User: Which surface of the cyanobacterial heterocyst frequency control protein PatD does this antibody Fv cover?

Target: MLPPTHQKTYEKFKQSLVKLMEWQSEGQFSPKWGRDLSQLLLKAQTIFQFEVLVLDNEQLPPDLAYVLQSCETEIHKQLRLLLMDAHYLQSARHPETIHNRIELFRDRLSRLINDCHQLLQ

Starting design: VH: EVQLVESGAEVVKPGASVKMSCKASGYTFTYGPVHWIKQTPGQGLEWIGAIYPGNGTTSYTQKFKVKATLTSDKSSSTAYMQLSSLTSEDSAVYFCARYDSSDDDFYFYWGQGTSVTVSS VL: DIVMTQSPASLTVSLGQRATISCRASKSLTIMDRIAVHWYQQRPGQPPKLLIYLLSNLASGVPARFNGSGSGTDFTLNIHPVEEEDAATYYCQHLPRYFSTFGSGTKLEIK

In silico complex, binder last:
Amino acid sequence: MLPPTHQKTYEKFKQSLVKLMEWQSEGQFSPKWGRDLSQLLLKAQTIFQFEVLVLDNEQLPPDLAYVLQSCETEIHKQLRLLLMDAHYLQSARHPETIHNRIELFRDRLSRLINDCHQLLQ
Amino acid sequence: EVQLVESGAEVVKPGASVKMSCKASGYTFTYGPVHWIKQTPGQGLEWIGAIYPGNGTTSYTQKFKVKATLTSDKSSSTAYMQLSSLTSEDSAVYFCARYDSSDDDFYFYWGQGTSVTVSS
Amino acid sequence: DIVMTQSPASLTVSLGQRATISCRASKSLTIMDRIAVHWYQQRPGQPPKLLIYLLSNLASGVPARFNGSGSGTDFTLNIHPVEEEDAATYYCQHLPRYFSTFGSGTKLEIK
């Protein structure tokens, strides 16, 4: 169980990803859609950078601190990969590659949301 | 609109303590941390730490763990920083700052700064 | 810890030309860590203002003539074309887990 401030901060981060997931499912692909996708994803990344990574884990039990360190590393990696997918989608032209990239993006985002959900239980 | 208004300039003697304030408005004070940054003329910016006003949880850079104490008052939406055992090296401008994660815009808001001068 | 070293300490550029400001990390940042680099602009008598976040993204209201980039140890802020209002001090920042490290600053003057 996370401390209250960690709980609240990770919930805020997770909700930014959930909002992104809901937004992306409602639109049609276009260059504007790709830019808007990138902007929402960058907002989630800024919550991660300016709020989640600011949390002090030094006083936590060693097992919990290790789990959080592993989660931070994985979240950072997945956000980077999501940003790369979004960047690719801004310039992609072929319908098949666009479809495949959107599928990869959705899968990655869904797994990231689920990982946050498991952490918050 | 997010605003951070800091307390006025302080001139203090070595060895004393000073407590400065940062009054927040335009957002829910407990939504995210308030950061504190030191600026020394000619030497740039140093992050001191942050406070999460909800529970008063704090994080500090190691250099400032003894020097600085961060607190907050939810009822007045005000964050505080106290600096102890002042020396001339503590003479600086101190900023509070807050990242705004609202859906419409992306900003990192700063107060106007509190100047602290430690003189004998 | 990572030390961020800025160069030059000051820079004078003609109106309309390109200003290039460098920030170097004391060790190579991994691909995943590079996104934690930010840039700030501070005009005299004002607080710093976030200019570029997450390596290369413009903060709200920042004009497109500002551009951030970098890899490995080397990070760059480019301003092209330089305008009069760009006279300011610029700071890079690496915001790692517990600690935030700023560069020493670069003063840009317009001639």

Expert: It covers a helix and the following loop, from Leu42 to Glu58, plus helical patches around Thr5 and His76. Numbering runs sequentially along each chain; binder residues carry VH or VL, and all others belong to the target. Every structure here is modelled, and every effect on binding is computed from those models rather than measured.

User: What happens with VL p.Asp33Gln and VL p.Leu54Asn?

Expert: VL Asp33 in CDR-L1 grazes His76, while VL Leu54 in CDR-L2 rests against Gln45 and Thr46. The pair is predicted to weaken binding greatly, and no reliable pose emerges. Making a packed leucine polar may be costly. The start remains the working design.

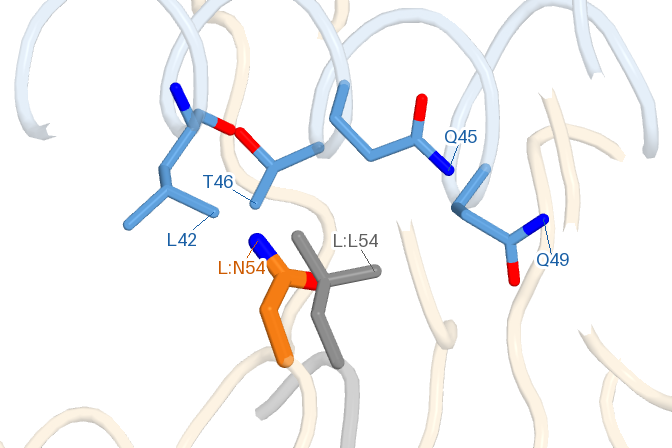
VL p.Leu54Asn is overlaid on the earlier pose, with the old side chain gray, the new one orange, and target residues including Gln45 and Thr46 blue. Here and below, any dashes link polar atoms that lie close in one sampled model; the text counts only contacts that most of the models share.

User: What about VH p.Tyr99Glu with VH p.Phe108Leu?

Expert: Both CDR-H3 rings contact Phe50, and VH Tyr99 also meets Ile47 and hydrogen-bonds to Thr46. This step is a large predicted loss, with no dependable structure. Phe50 probably prefers aromatic neighbours to a carboxylate.

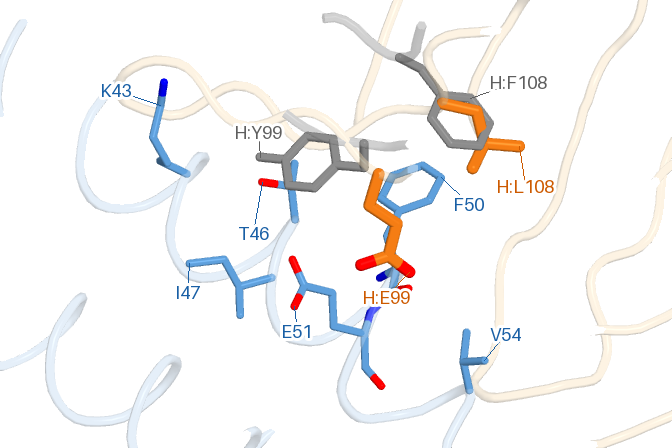
VH p.Tyr99Glu and VH p.Phe108Leu are overlaid near Thr46, Ile47 and Phe50.

User: And VL p.Tyr53Ser with VL p.Leu95Gln?

Expert: Framework VL Tyr53 lies against Thr46, and VL Leu95 in CDR-L3 against Phe50. The variant is far less likely to bind, by the model, and its placement is uncertain. Lost hydrophobic packing at either site could be responsible.

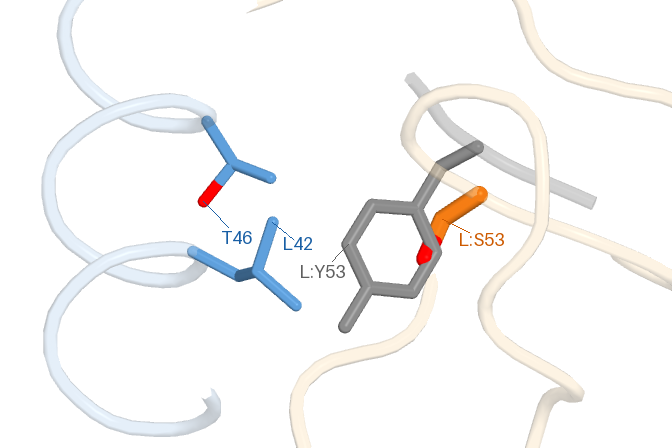
VL p.Tyr53Ser is superimposed beside Leu42 and Thr46.

User: How does VL p.Leu95Gln fare with VL p.Tyr98Ser?

Expert: VL Leu95 contacts Phe50, while its loop neighbour VL Tyr98 only brushes Leu53 and Leu55. Together the changes are predicted to strengthen binding, and both enter the working design. VL Gln95 keeps the Phe50 contact and hydrogen-bonds with Gln49; VL Ser98 pairs backbone to backbone with Leu53 and touches Val54. These bonds seem to outweigh one lost between VH His35 and Phe50. The result also points to removal of VL Tyr53 as the previous step's problem.

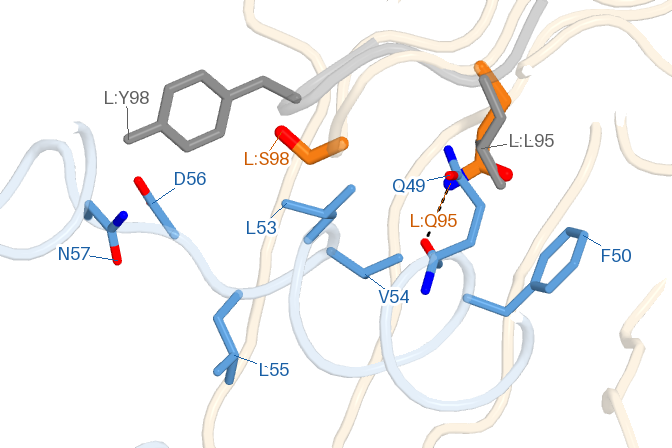
VL p.Leu95Gln and VL p.Tyr98Ser appear with Gln49, Phe50, Leu53 and Val54.

User: What do VH p.Gly32Ile and VL p.Met32Arg do?

Expert: VH Gly32 in CDR-H1 skims Glu51, and VL Met32 in CDR-L1 leans on His76. The combination is predicted to be very damaging, leaving no trustworthy pose. Isoleucine might crowd its loop, or arginine might be repelled by Lys77 and Arg80.

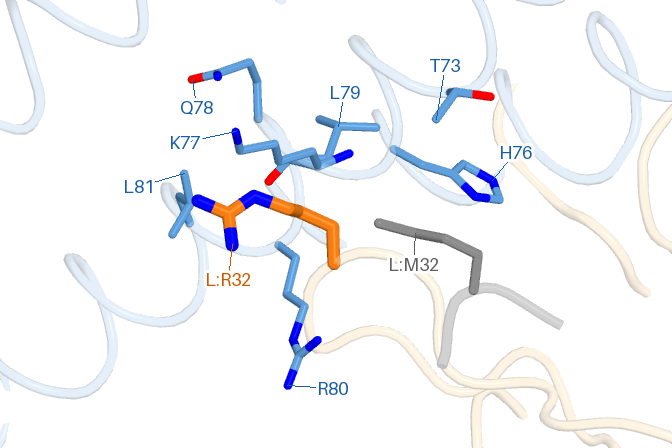
VL p.Met32Arg is overlaid near His76, Lys77 and Arg80.

User: What about VH p.Tyr31Leu and VL p.Ile35Val?

Expert: VH Tyr31 in CDR-H1 bonds to Lys12 through its backbone, and VL Ile35 in CDR-L1 hardly reaches Gln45. The changes are predicted to be tolerated, with binding about level, and are not kept. VH Leu31 retains the bond, which plausibly needs no particular side chain, while VL Val35 just grazes His76.

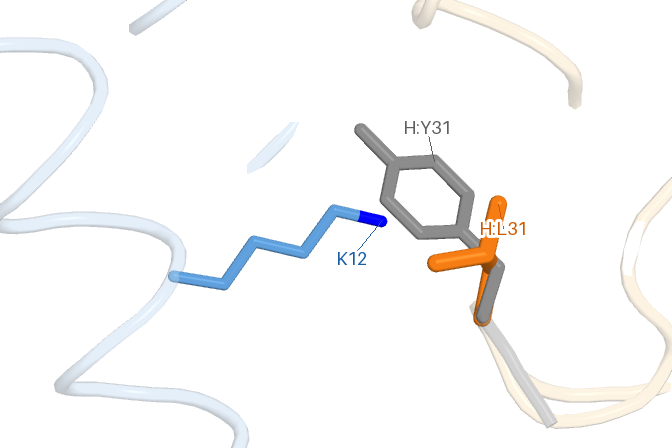
VH p.Tyr31Leu is shown beside Lys12.

User: And VH p.Ala50Gly with VH p.Tyr52Arg, both in CDR-H2?

Expert: VH Ala50 brushes Val54. VH Tyr52 nestles among Thr5, Val54 and Leu55, bonding to the backbones of Glu51 and Leu55. This step is predicted to diminish binding. VH Arg52 lies along Val54 to Asp56 and bonds to the Val54 backbone, but misses Thr5 and Glu51; VH Gly50 has no lasting contact. Arginine apparently cannot bridge helix and loop as the ring does, though glycine may share the blame.

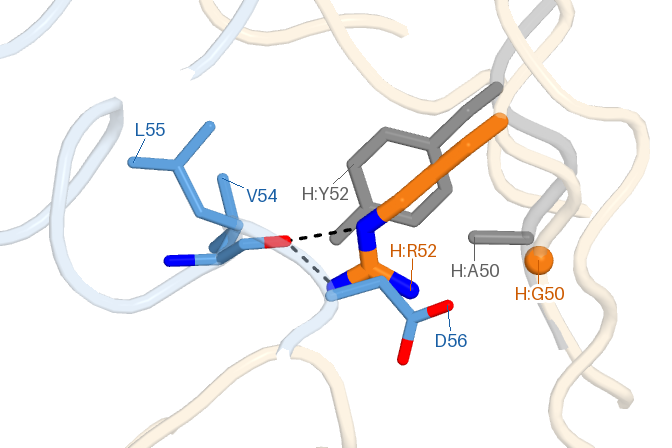
VH p.Tyr52Arg and VH p.Ala50Gly appear near Val54, Leu55 and Asp56, with the old binder overlaid.

User: What follows from VH p.Tyr99Asp and VL p.Arg97Asn?

Expert: VH Tyr99 sits against Phe50. VL Arg97 in CDR-L3 forms a salt bridge with Glu72 and bonds to the Leu55 backbone. A large predicted loss follows, without a credible pose. Shorter side chains probably sacrifice both aromatic packing and charge pairing.

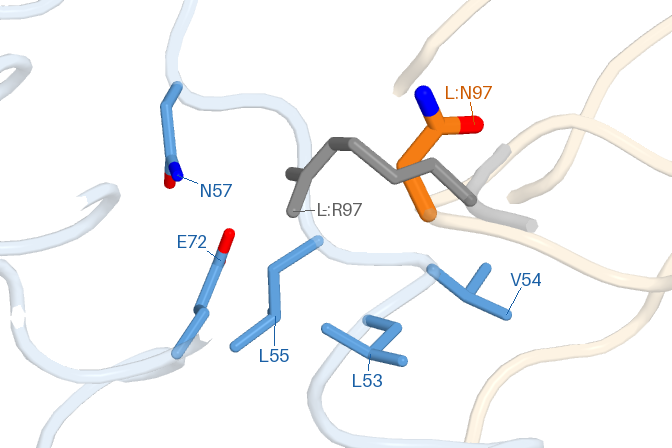
VL p.Arg97Asn is superimposed near Leu55 and Glu72.

User: How about VH p.Pro33Thr with VL p.Arg97Ser?

Expert: VH Pro33 in CDR-H1 touches Glu51, while VL Arg97 holds Glu72 and Leu55. Binding is predicted to weaken sharply, and the geometry is unresolved. Removing the positive charge is again a suspect, but replacing proline could also loosen its loop.

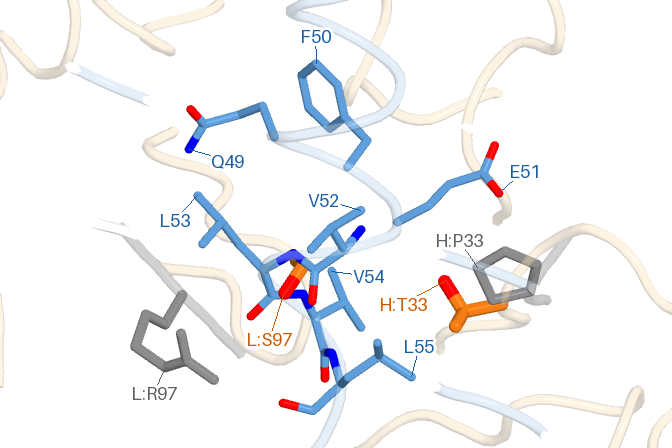
VL p.Arg97Ser and VH p.Pro33Thr are overlaid beside Glu51, Leu53 and Leu55.

User: And VH p.Tyr52Leu with VH p.Ser101Glu?

Expert: VH Tyr52 spans Thr5 and the Val54 loop; VH Ser101 in CDR-H3 lightly touches Lys43, Thr46 and Ile47. By the model, this variant is much less likely to bind and has no settled placement. Leucine lacks tyrosine's hydroxyl and flat face, which may matter, although the glutamate's effect cannot be separated.

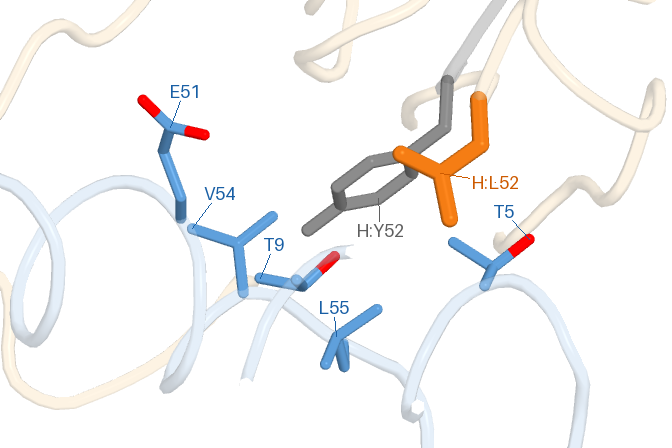
VH p.Tyr52Leu is overlaid among Thr5, Glu51, Val54 and Leu55.

User: What of VH p.Tyr52Asp with VH p.Tyr99Val?

Expert: The first tyrosine grips Thr5 and the Val54 loop, and the second meets Phe50. Replacing both is predicted to be severely damaging. No reliable pose shows why, but smaller residues probably leave gaps, and aspartate might repel Glu51.

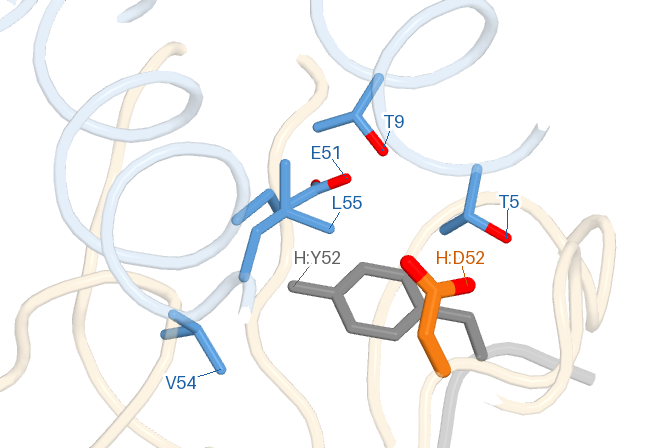
VH p.Tyr52Asp is superimposed near Thr5, Glu51 and Val54.

User: What happens with VH p.Phe29Ser and VH p.Asn55Asp?

Expert: VH Phe29 in CDR-H1 has no persistent target contact, and VH Asn55 in CDR-H2 skims Pro4 and Thr5. The step is a predicted gain, so both changes join the working design. VH Asp55 presses against Thr5, hydrogen-bonding to its side chain and backbone, while VH Ser29 makes no stable contact. A carboxylate suits the exposed backbone amides at a helix's start, making aspartate the likelier contributor, though neither change is tested alone.

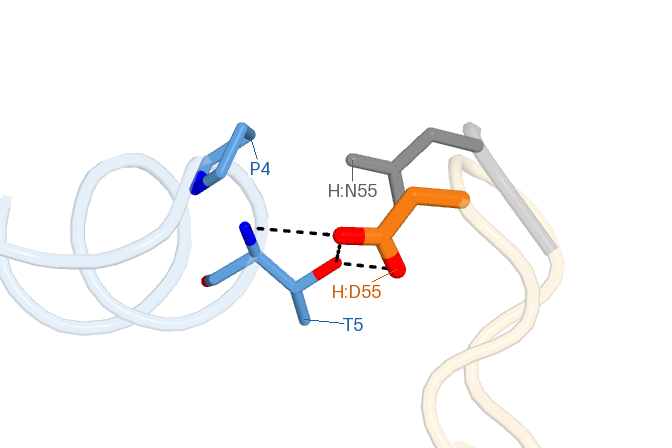
VH p.Asn55Asp is shown with Pro4 and Thr5.

User: And VH p.Ser101Gln with VL p.Arg97Lys?

Expert: VH Ser101 now just grazes Ile47, and VL Arg97 pairs with Glu72. These changes are predicted to boost binding, and both are carried forward. VH Gln101 reaches Lys43 and Thr46. VL Lys97 preserves the salt bridge, lies against Leu53 and Glu72, and bonds to the Leu55 backbone. Added reach at one site and a better-fitting cation at the other may both help.

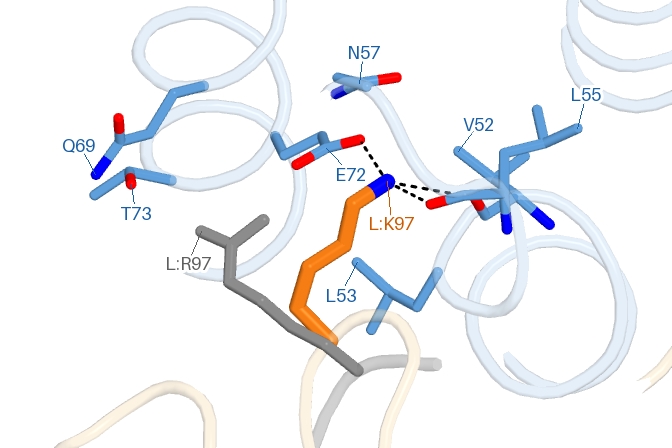
VL p.Arg97Lys appears with Leu53, Leu55 and Glu72.

User: What about VH p.Ser29Val and VL p.Ser98Pro?

Expert: VH Ser29 brushes Lys12, while VL Ser98 shares a backbone bond with Leu53 and touches Asp56. The pair is predicted to diminish binding greatly. Neither new residue keeps a stable contact, and the binder shifts, losing the bond from VH Ser59 to Asp56. Proline has no amide hydrogen and restricts the backbone, so it plausibly disrupts the pairing with Leu53.

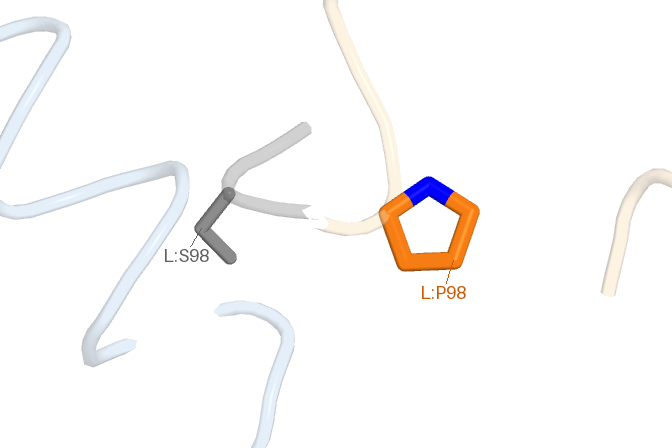
VL p.Ser98Pro is shown with the old binder overlaid and no target residue near enough to draw.

User: How do VL p.Met32Tyr and VL p.Lys97Arg fare?

Expert: VL Met32 contacts Thr73 and His76, with a backbone bond to the latter; VL Lys97 engages Leu53, Leu55 and Glu72. The result is a predicted loss. VL Tyr32 rests on His76, Lys77 and Arg80 without that bond, and VL Arg97 keeps only the salt bridge. Charge alone seems not to reproduce lysine's fit, although the tyrosine may also cost something.

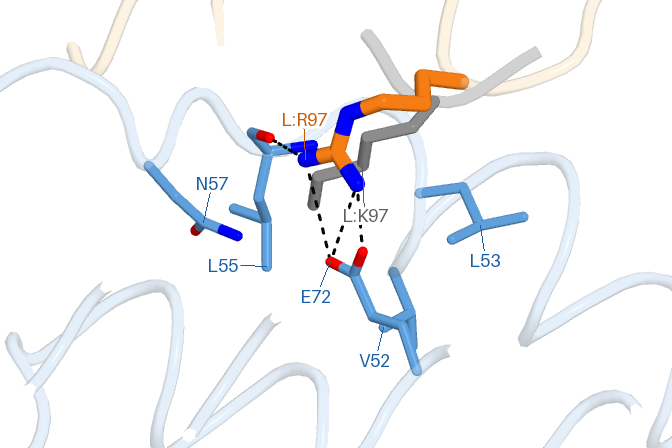
VL p.Lys97Arg is drawn beside Leu53, Leu55 and Glu72.

User: And VH p.Ala50Gly with VL p.His38Gln?

Expert: VH Ala50 skims Val54, and VL His38 in CDR-L1 borders Phe50. This variant is less likely to bind, by the model. VL Gln38 still meets Phe50, but VH Gly50 loses touch and VL Gln95 no longer bonds to the Gln49 backbone. Histidine may help position that neighbour, though both steps containing this glycine are predicted losses.

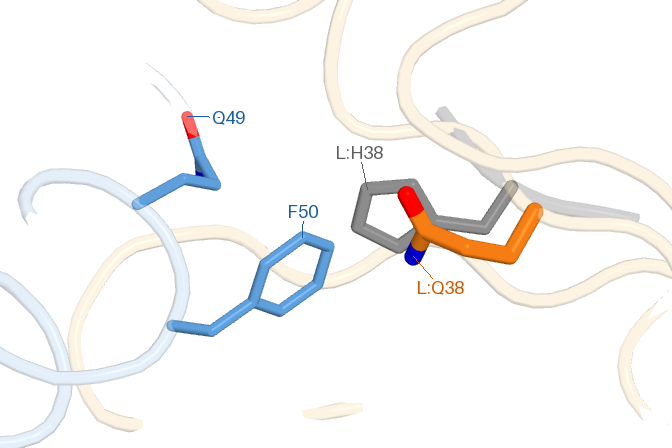
VL p.His38Gln appears with Gln49 and Phe50.

User: What do VL p.Ile31Val and VL p.Gln95Val do?

Expert: VL Ile31 in CDR-L1 lightly touches His76 and Arg80; VL Gln95 bonds with Gln49 and lies against Phe50. The step is predicted to weaken binding greatly. VL Val31 meets Arg80, while VL Val95 retains only its backbone bond to Gln49, and VL Ser98 loses its pairing with Leu53. Valine is probably too short to reach Phe50 as leucine and glutamine do, and its side chain cannot hydrogen-bond.

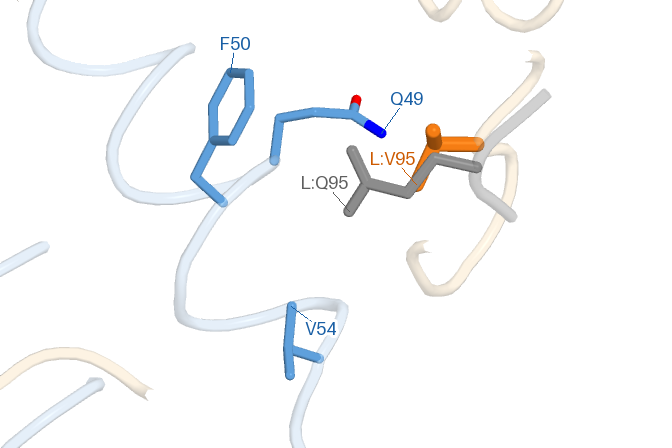
VL p.Gln95Val is shown with Gln49, Phe50 and Val54.

User: Which design comes out best overall?

Expert: It is the working design carrying VH p.Phe29Ser, VH p.Asn55Asp, VH p.Ser101Gln, VL p.Leu95Gln, VL p.Arg97Lys and VL p.Tyr98Ser. By the model, it is far more likely to bind than the start, and its interface is confidently predicted.

Final design: VH: EVQLVESGAEVVKPGASVKMSCKASGYTSTYGPVHWIKQTPGQGLEWIGAIYPGDGTTSYTQKFKVKATLTSDKSSSTAYMQLSSLTSEDSAVYFCARYDQSDDDFYFYWGQGTSVTVSS VL: DIVMTQSPASLTVSLGQRATISCRASKSLTIMDRIAVHWYQQRPGQPPKLLIYLLSNLASGVPARFNGSGSGTDFTLNIHPVEEEDAATYYCQHQPKSFSTFGSGTKLEIK

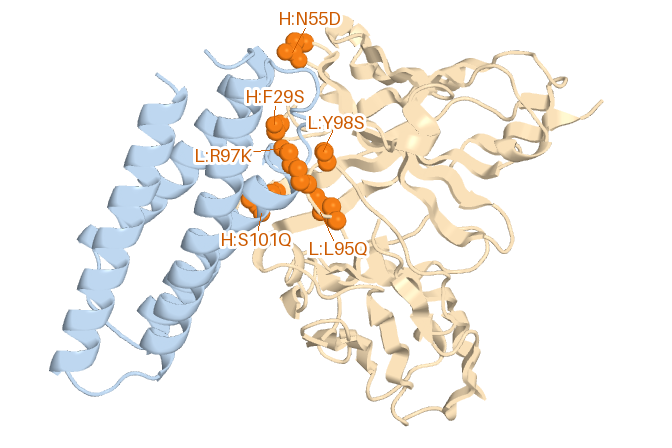
The whole final complex shows the target in pale blue and the binder in pale orange, with side chains that differ from the start as orange spheres.

User: What does this target want from a binder?

Expert: The predictions favor aromatic packing around Phe50, including VH Tyr99 and VL Tyr53, with VH Tyr52 bridging Thr5 and the Val54 loop. Around that core they favor hydrogen bonds to exposed target backbone: VL Gln95 to Gln49, VL Ser98 to Leu53, and VH Asp55 to Thr5. Glu72 appears to want a positive partner, best supplied here by VL Lys97, while flexible VL Met32 suits His76 and neutral VH Gln101 reaches Lys43 and Thr46.

They disfavor trading the core tyrosines for small or charged residues, removing the cation opposite Glu72, replacing VL Ser98 with proline, and shortening VL Gln95 to valine. Because the changes come in pairs, each single-position preference remains an inference.